Designing a minibinder against phosphatidylglycerophosphatase and protein-tyrosine phosphatase 1

Target sequence: MFARLSFYPTLMYNLIMERISSRNWYDRIDDFVILGALPFPSMTEHLVENENVKAVISMNEDYELWFANDGNKWKEAGVQFLQLPTIDFFRTPCQNKLQEGVQFMNEFIARNGEVINGNKPTIYVHCKAGRTRSATLVGCYLMRRYSWPPEKAVHFMIDKRPHILLGGKQWKALNTFYQENITSQTSD

Starting binder: MRRRDRSREEIIRASEKAQDDFEYQASRLEENPGNISSEEMREFIRAAARFYRAIFKLLELLLESQ

Backbone model:
């Protein structure tokens, strides 16, 4: 309930801050992944044409997408869509959602990573503000893709998107994902 | 640094604190939605009021920058 009551005031705040501060609505994290805030329908053409977005992962709940691009609008634009609904604020995606998101990103990169003579296709990963829920998922992606510990993945993201905000619950989720999915790969 | 630029920076920093306080109070209530005390509700309302005032000040900065 209170996450819902705070949604629109904080969205309005983020729009204003994007205009008056150095915050960007989205930032490119690596060759394939963009981390950003809620993509409005008016942004669709720009993201597809200028950033070559071919897939979107949304960490938003359904009510947060009412005035935004939903899955049908992305599909109409030729963009794959995955929704991993996560309650805003101090909540973090469960390990199953983190694993599903990272799997989707890796499969997308495997299918599309060899774009010759052109822009590489990208994945837009977002929540409301692109600071916490989606940043946790992208952190897990970086750990898996580059075999990085959580601290390095987070510092890399902060270098690209300085206003990322990760608290104790997000760090715990990153550490759990690392132990269960990255270090366990070397057991034989 | 000009007085206007310092005032702008102070308004932005105050708004960041107001956002953080508002989100903290909202998250506290969301953790236990069935057992909200009157004091917890009052603290949330105060944080919300401060956040809305901060948004208004930011809007003034935005209109001045047009």
């Amino acid at each position: 309930m209170f996450a819902r009551l705070s949604f629109y005031p904080t969205l309005m705040y983020n729009l204003i801050m994007e205009r008056i501060s150095s915050r960007n609505w989205y930032d490119r994290i690596d060759d394939f992944v963009i981390l950003g805030a809620l993509p409005f329908p008016s942004m669709t053409e720009h993201l597809v044409e200028n950033e070559n977005v071919k897939a979107v992962i949304s960490m938003n709940e359904d009510y947060e997408l009412w005035f935004a691009n939903d899955g049908n609008k992305w599909k109409e634009a030729g963009v794959q869509f995955l929704q991993l609904p996560t309650i805003d604020f101090f909540r973090t995606p469960c390990q199953n959602k983190l694993q599903e998101g990272v799997q989707f990103m890796n499969e997308f990169i495997a299918r599309n990573g060899e774009v010759i003579n052109g822009n590489k296709p990208t994945i837009y990963v977002h929540c409301k503000a692109g600071r916490t829920r989606s940043a946790t998922l992208v952190g897990c992606y970086l750990m898996r893709r580059y075999s990085w510990p959580p601290e390095k993945a987070v510092h890399f993201m902060i270098d690209k998107r300085p206003h990322i905000l990760l608290g104790g619950k997000q760090w715990k989720a990153l550490n759990t994902f690392y132990q269960e999915n990255i270090t366990s790969q070397t057991s034989d | 640094m000009r007085r206007r630029d310092r005032s702008r920076e102070e308004i932005i920093r105050a708004s960041e604190k107001a956002q953080d306080d508002f989100e903290y109070q909202a998250s506290r209530l969301e953790e236990n939605p069935g057992n909200i005390s009157s004091e917890e509700m009052r603290e949330f309302i105060r944080a919300a009021a401060r956040f809305y005032r901060a948004i208004f000040k930011l809007l003034e900065l935005l209109l001045e920058s047009q």

The target is phosphatidylglycerophosphatase and protein-tyrosine phosphatase 1. The site follows its N-terminal helix from Phe2 to Ile20 and includes nearby Arg23, Phe89 and Lys169. The 66-residue binder lays two helices against this surface. All structures and binding outcomes here come from computation, not measurement. Each candidate alters the parent sequence, the best binder so far, and its changes carry forward only if it is favored.

1. What does E16K/E31Y, on the binder's first helix, do? It is predicted to impair binding. Binder Glu16 forms a salt bridge with target Arg23, whereas lysine puts a like charge there. Binder Glu31 pairs with target Lys169, whereas tyrosine finds no lasting partner. Either lost charge pair could explain the result.

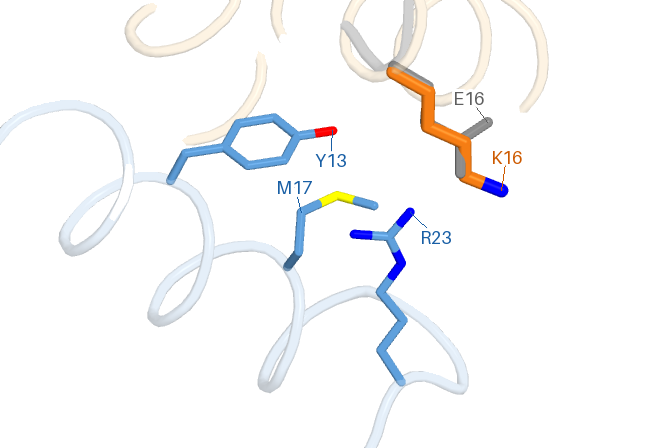
E16K beside target Tyr13, Met17 and Arg23, with the old side chain gray, the new one orange and target residues blue. Throughout, dashed lines are the polar contacts of just the one model drawn; the discussion ignores those that don't recur across predictions.

2. How does A26V/S65E fare? It is a better predicted binder and becomes the parent sequence. On the first helix, binder Ala26 touches target Phe89, while the larger valine rests against target Phe2 and Ser6. Binder Glu65, at the end of the second helix, only grazes target Ile20. Valine's packing is a plausible cause, though neither change is tested alone.

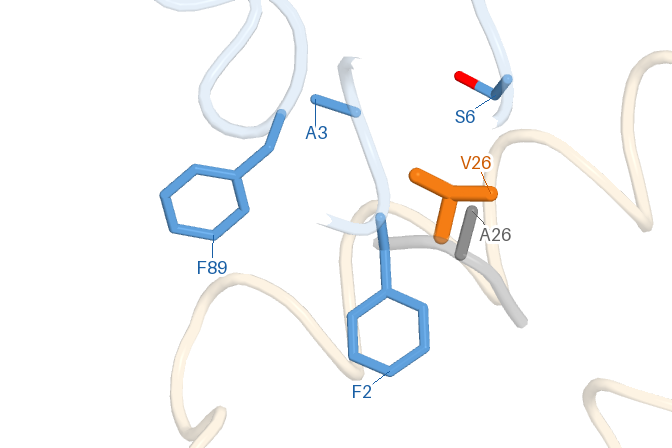
A26V with target Phe2, Ala3, Ser6 and Phe89.

3. What follows from I12A/E16N? The pair is strongly disfavored by the calculation, which cannot place the binder reliably. In the parent sequence, both residues lie against target Met17, and binder Glu16 pairs with target Arg23. Alanine offers less nonpolar surface and asparagine has no charge, which may loosen this end of the interface.

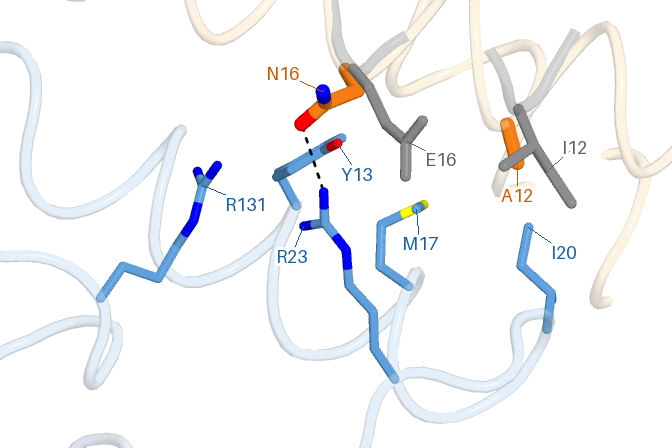
I12A/E16N with target Tyr13, Met17, Ile20 and Arg23.

4. How does I12R/E30M compare? It is a far poorer predicted binder. Binder Arg12 keeps contact with target Met17 and hydrogen-bonds to the backbone of target Ile20, but binder Arg8 loses its own bond there. Binder Glu30 hydrogen-bonds to the backbone of target Met1, Phe2 and Ala3, which methionine does not do. A carboxylate suits the exposed amide groups at the start of a helix, so losing this cap probably matters.

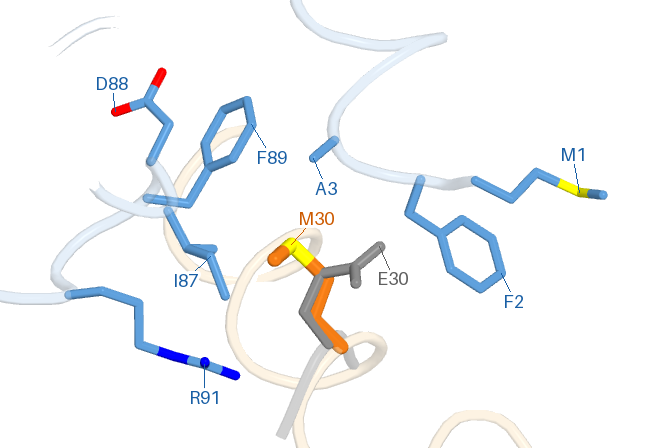
E30M with target Met1, Phe2, Ala3 and Phe89.

5. What about L29M/E30V/I55K? It is predicted to impair binding severely, and no dependable arrangement emerges. Methionine replaces a leucine that touches target Phe2, valine cannot cap the target helix, and lysine brings charge to where binder Ile55 meets target Tyr13. The latter two are the likelier causes on chemical grounds.

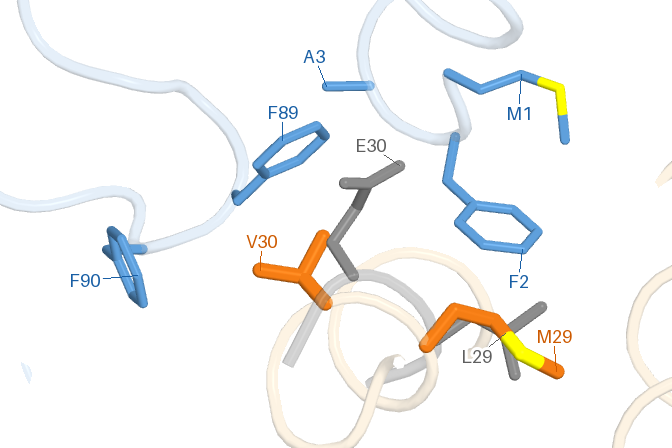
L29M/E30V with target Met1, Phe2, Ala3 and Phe89.

6. What is the effect of S15I/F22L? It is computed to be highly unfavorable, leaving the binder's placement uncertain. Binder Ser15 hydrogen-bonds to target Tyr13, and binder Phe22 covers target Ser6 and Thr10. Isoleucine may crowd the tyrosine, while leucine may fill the ring's space poorly.

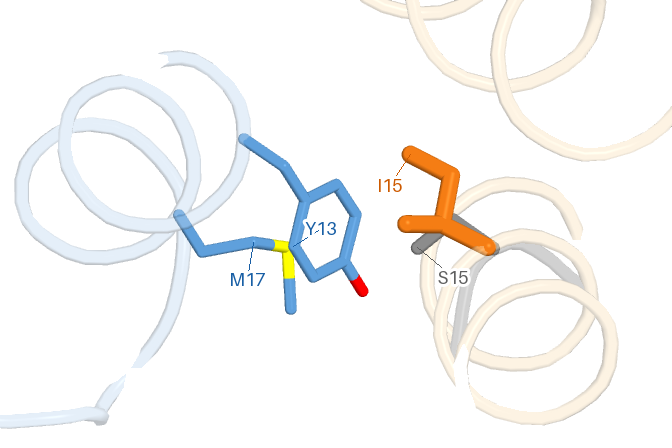
S15I, superimposed on the parent sequence's pose, with target Tyr13 and Met17.

7. Where does E16D/M41S/F51W lead? It gives a much poorer predicted binder, with no trustworthy bound structure. Aspartate keeps its charge but has less reach toward target Arg23. On the second helix, serine shortens a side chain that touches target Phe2, and tryptophan enlarges one fitted against target Pro9, Thr10 and Tyr13. Any of these could be responsible.

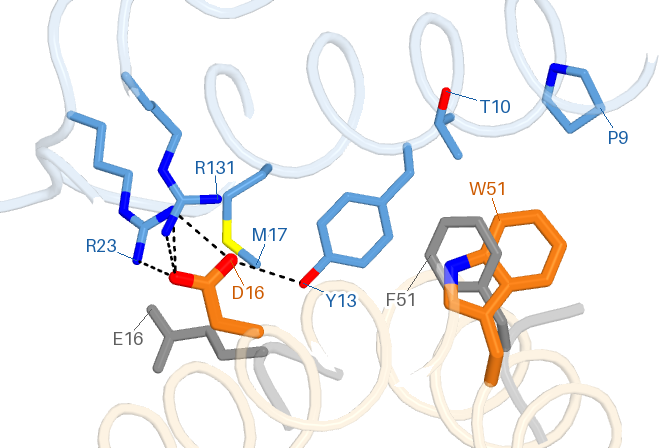
E16D/F51W with target Pro9, Thr10, Tyr13 and Arg23.

8. What happens with F44Y/I55L, both on the second helix? The calculation favors this candidate, and both changes carry forward. Binder Tyr44 meets target Phe2 and binder Leu55 meets target Tyr13, as their predecessors do, preserving aromatic and aliphatic character. Elsewhere some contacts disappear, including a salt bridge from binder Glu23 to target Arg91. The contacts do not explain the gain.

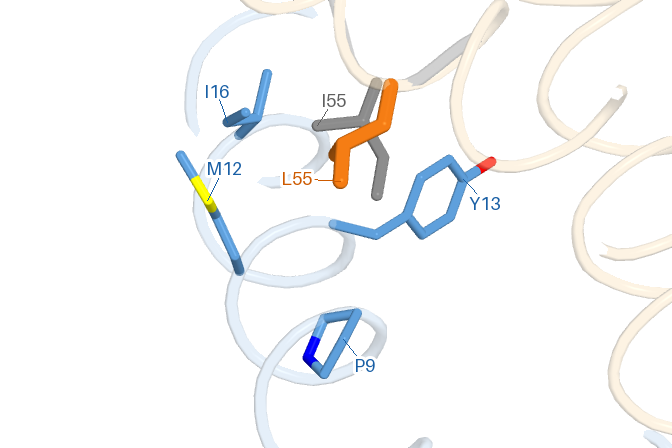
I55L with target Pro9, Met12, Tyr13 and Ile16.

9. How does S15G/D20L/L29A turn out? It is predicted to improve binding and becomes the parent sequence. Binder position 20 trades a salt bridge with target Arg131 for nonpolar contact with target Leu165. Glycine gives up serine's hydrogen bonding to target Tyr13, while binder Ala29 still reaches target Phe2. The new packing between leucines may outweigh the polar losses, but its contribution is not isolated.

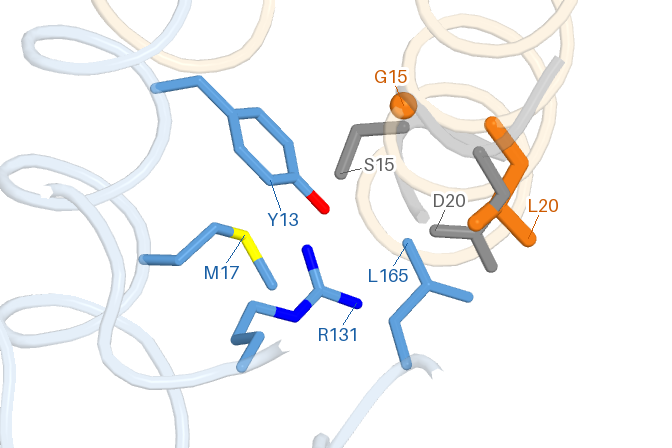
S15G/D20L with target Tyr13, Met17, Arg131 and Leu165.

10. What does V26F/F51M bring? The pair is computed to be unfavorable. Binder Phe26 adds contact with target Leu5, but binder Met41 and Tyr44 lose theirs with target Phe2. Binder Met51 keeps target Tyr13 while releasing target Pro9 and Thr10. Bulk at position 26 may displace its neighbors, and methionine may cover the helix less well than a ring.

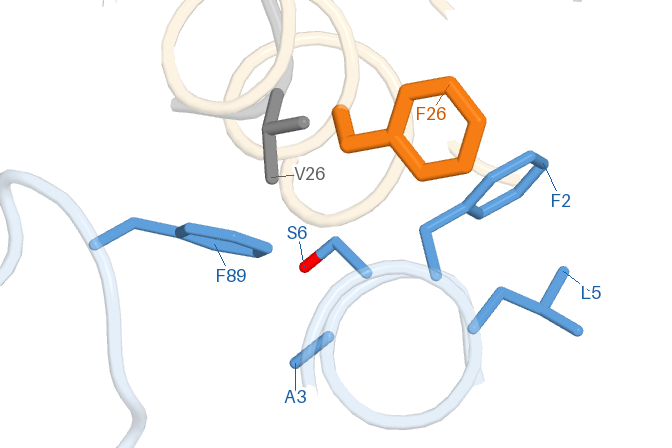
V26F with target Phe2, Leu5, Ser6 and Phe89.

11. And E23I/L59Y? Predicted binding is essentially unchanged, so the parent sequence stays. Binder Ile23 retains contact with target Phe89 and adds target Phe90, while binder Tyr59 leans on target Ile16 as leucine does. Both positions appear to allow some variety, unless opposing effects cancel.

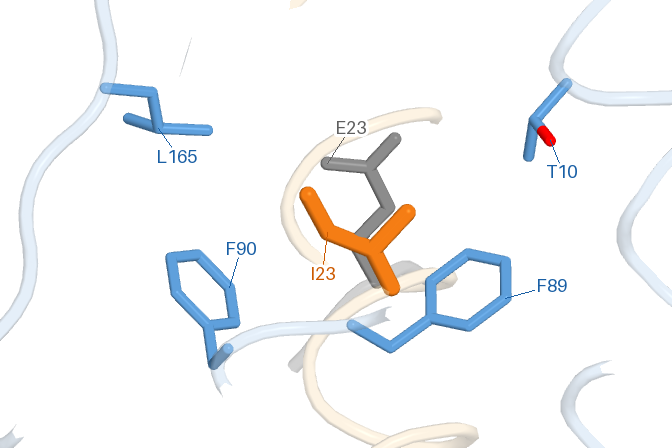
E23I with target Thr10, Phe89, Phe90 and Leu165.

12. What comes of G15D/V26T/M41V? The calculation strongly disfavors it. Binder Thr26 gains a hydrogen bond to target Ser6, but binder Val41 nearly loses touch with target Phe2, and binder Asp15 only brushes target Tyr13. Reduced nonpolar packing and a poorly partnered charge may cost more than the added contacts return.

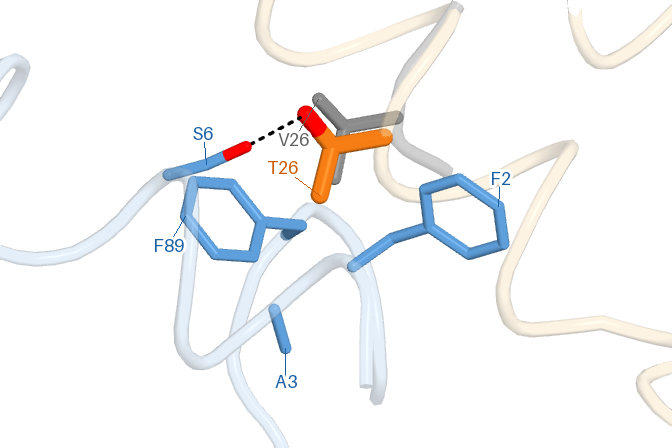
V26T with target Phe2, Ala3, Ser6 and Phe89.

13. How does I12E/Q19E/E30H perform? It is a poorer predicted binder. Binder Glu12 lacks isoleucine's packing against target Met17 and Ile20, and binder His30 lacks the hydrogen bonds to the target's N-terminal backbone. Binder Glu19 still contacts target Tyr13, so the other two changes seem likelier causes.

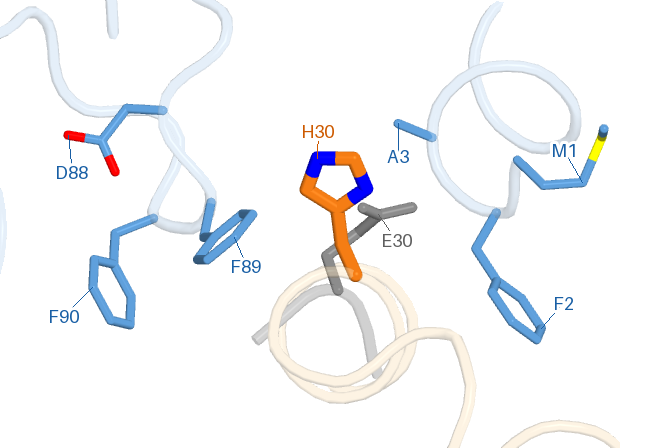
E30H with target Met1, Phe2, Ala3 and Phe89.

14. What does E16P/L59P do? It is predicted to impair binding greatly, and no reliable complex results. In the parent sequence, binder Glu16 pairs with target Arg23 and binder Leu59 sits against target Ile16. Proline replaces both side chains and, lacking a backbone amide hydrogen, probably disturbs both binder helices.

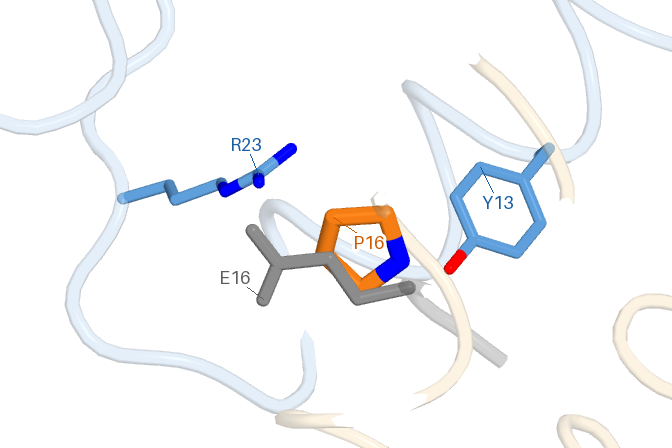
E16P with target Tyr13 and Arg23.

15. What is the result of S27G/E30D? It is computed to be roughly neutral and is not carried forward. Binder Asp30 preserves the hydrogen bonds to target Met1, Phe2 and Ala3, suggesting that the carboxylate matters more than side-chain length. Binder Gly27 loses serine's bond to the backbone of target Phe89, with no evident net cost.

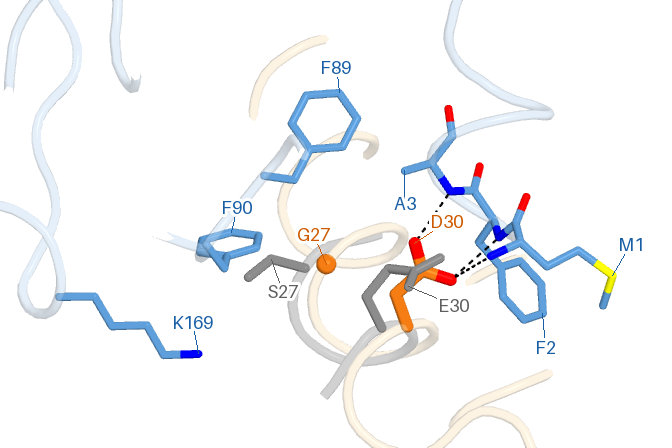
S27G/E30D with target Met1, Phe2, Ala3, Phe89 and Phe90.

16. How does V26W/E30Q/E31R fare? It is disfavored by the calculation. Binder Trp26 spreads over target Phe2, Ala3, Ser6 and Phe89, but neutral binder Gln30 no longer caps the helix, and binder Arg31 forfeits the salt bridge to target Lys169. The broader packing apparently fails to make up for the missing acids.

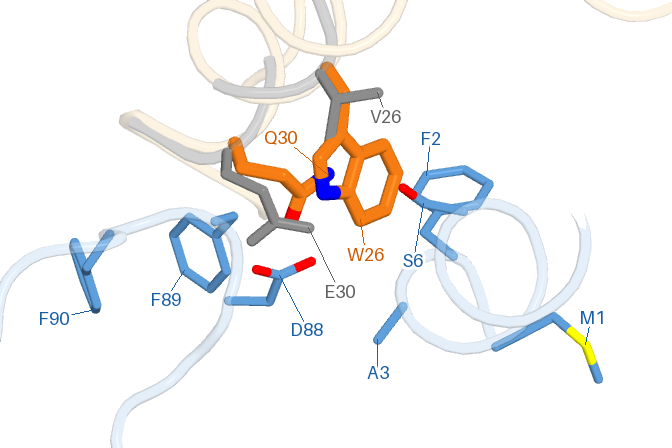
V26W/E30Q with target Met1, Phe2, Ala3, Ser6 and Phe89.

The best design overall is candidate 9, which carries S15G/D20L/A26V/L29A/F44Y/I55L/S65E. It is a far better predicted binder than the starting design, and its interface is modelled with confidence.

Final sequence: MRRRDRSREEIIRAGEKAQLDFEYQVSRAEENPGNISSEEMREYIRAAARFYRALFKLLELLLEEQ

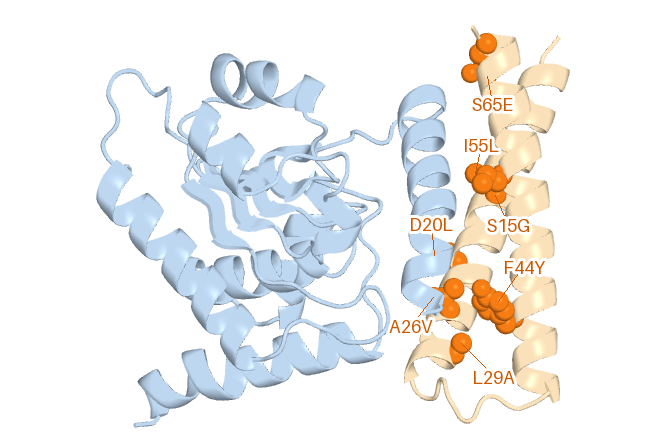
The final complex, with the target pale blue, the binder pale orange and side chains that differ from the start shown as orange spheres.

The predictions favor a binder that covers the target's N-terminal helix with nonpolar side chains and places acids near both ends. Because every candidate combines changes, the preferences at single positions are inferences. At one end, binder position 30 takes glutamate or aspartate to cap the target helix, and binder Glu31 pairs with target Lys169. At the other, binder Glu16 reaches target Arg23, and binder Ile12 covers target Met17 and Ile20.

The favored packing uses binder Val26, Met41 and Tyr44 around target Phe2, binder Phe22, Phe51 and Leu55 along target Ser6 to Tyr13, and binder Leu20 against target Leu165, with a small residue at binder position 15. The predictions argue against removing the anchoring acids, charging binder positions 12 or 55, shortening binder Met41, placing a large ring at binder position 26, or putting proline inside either helix.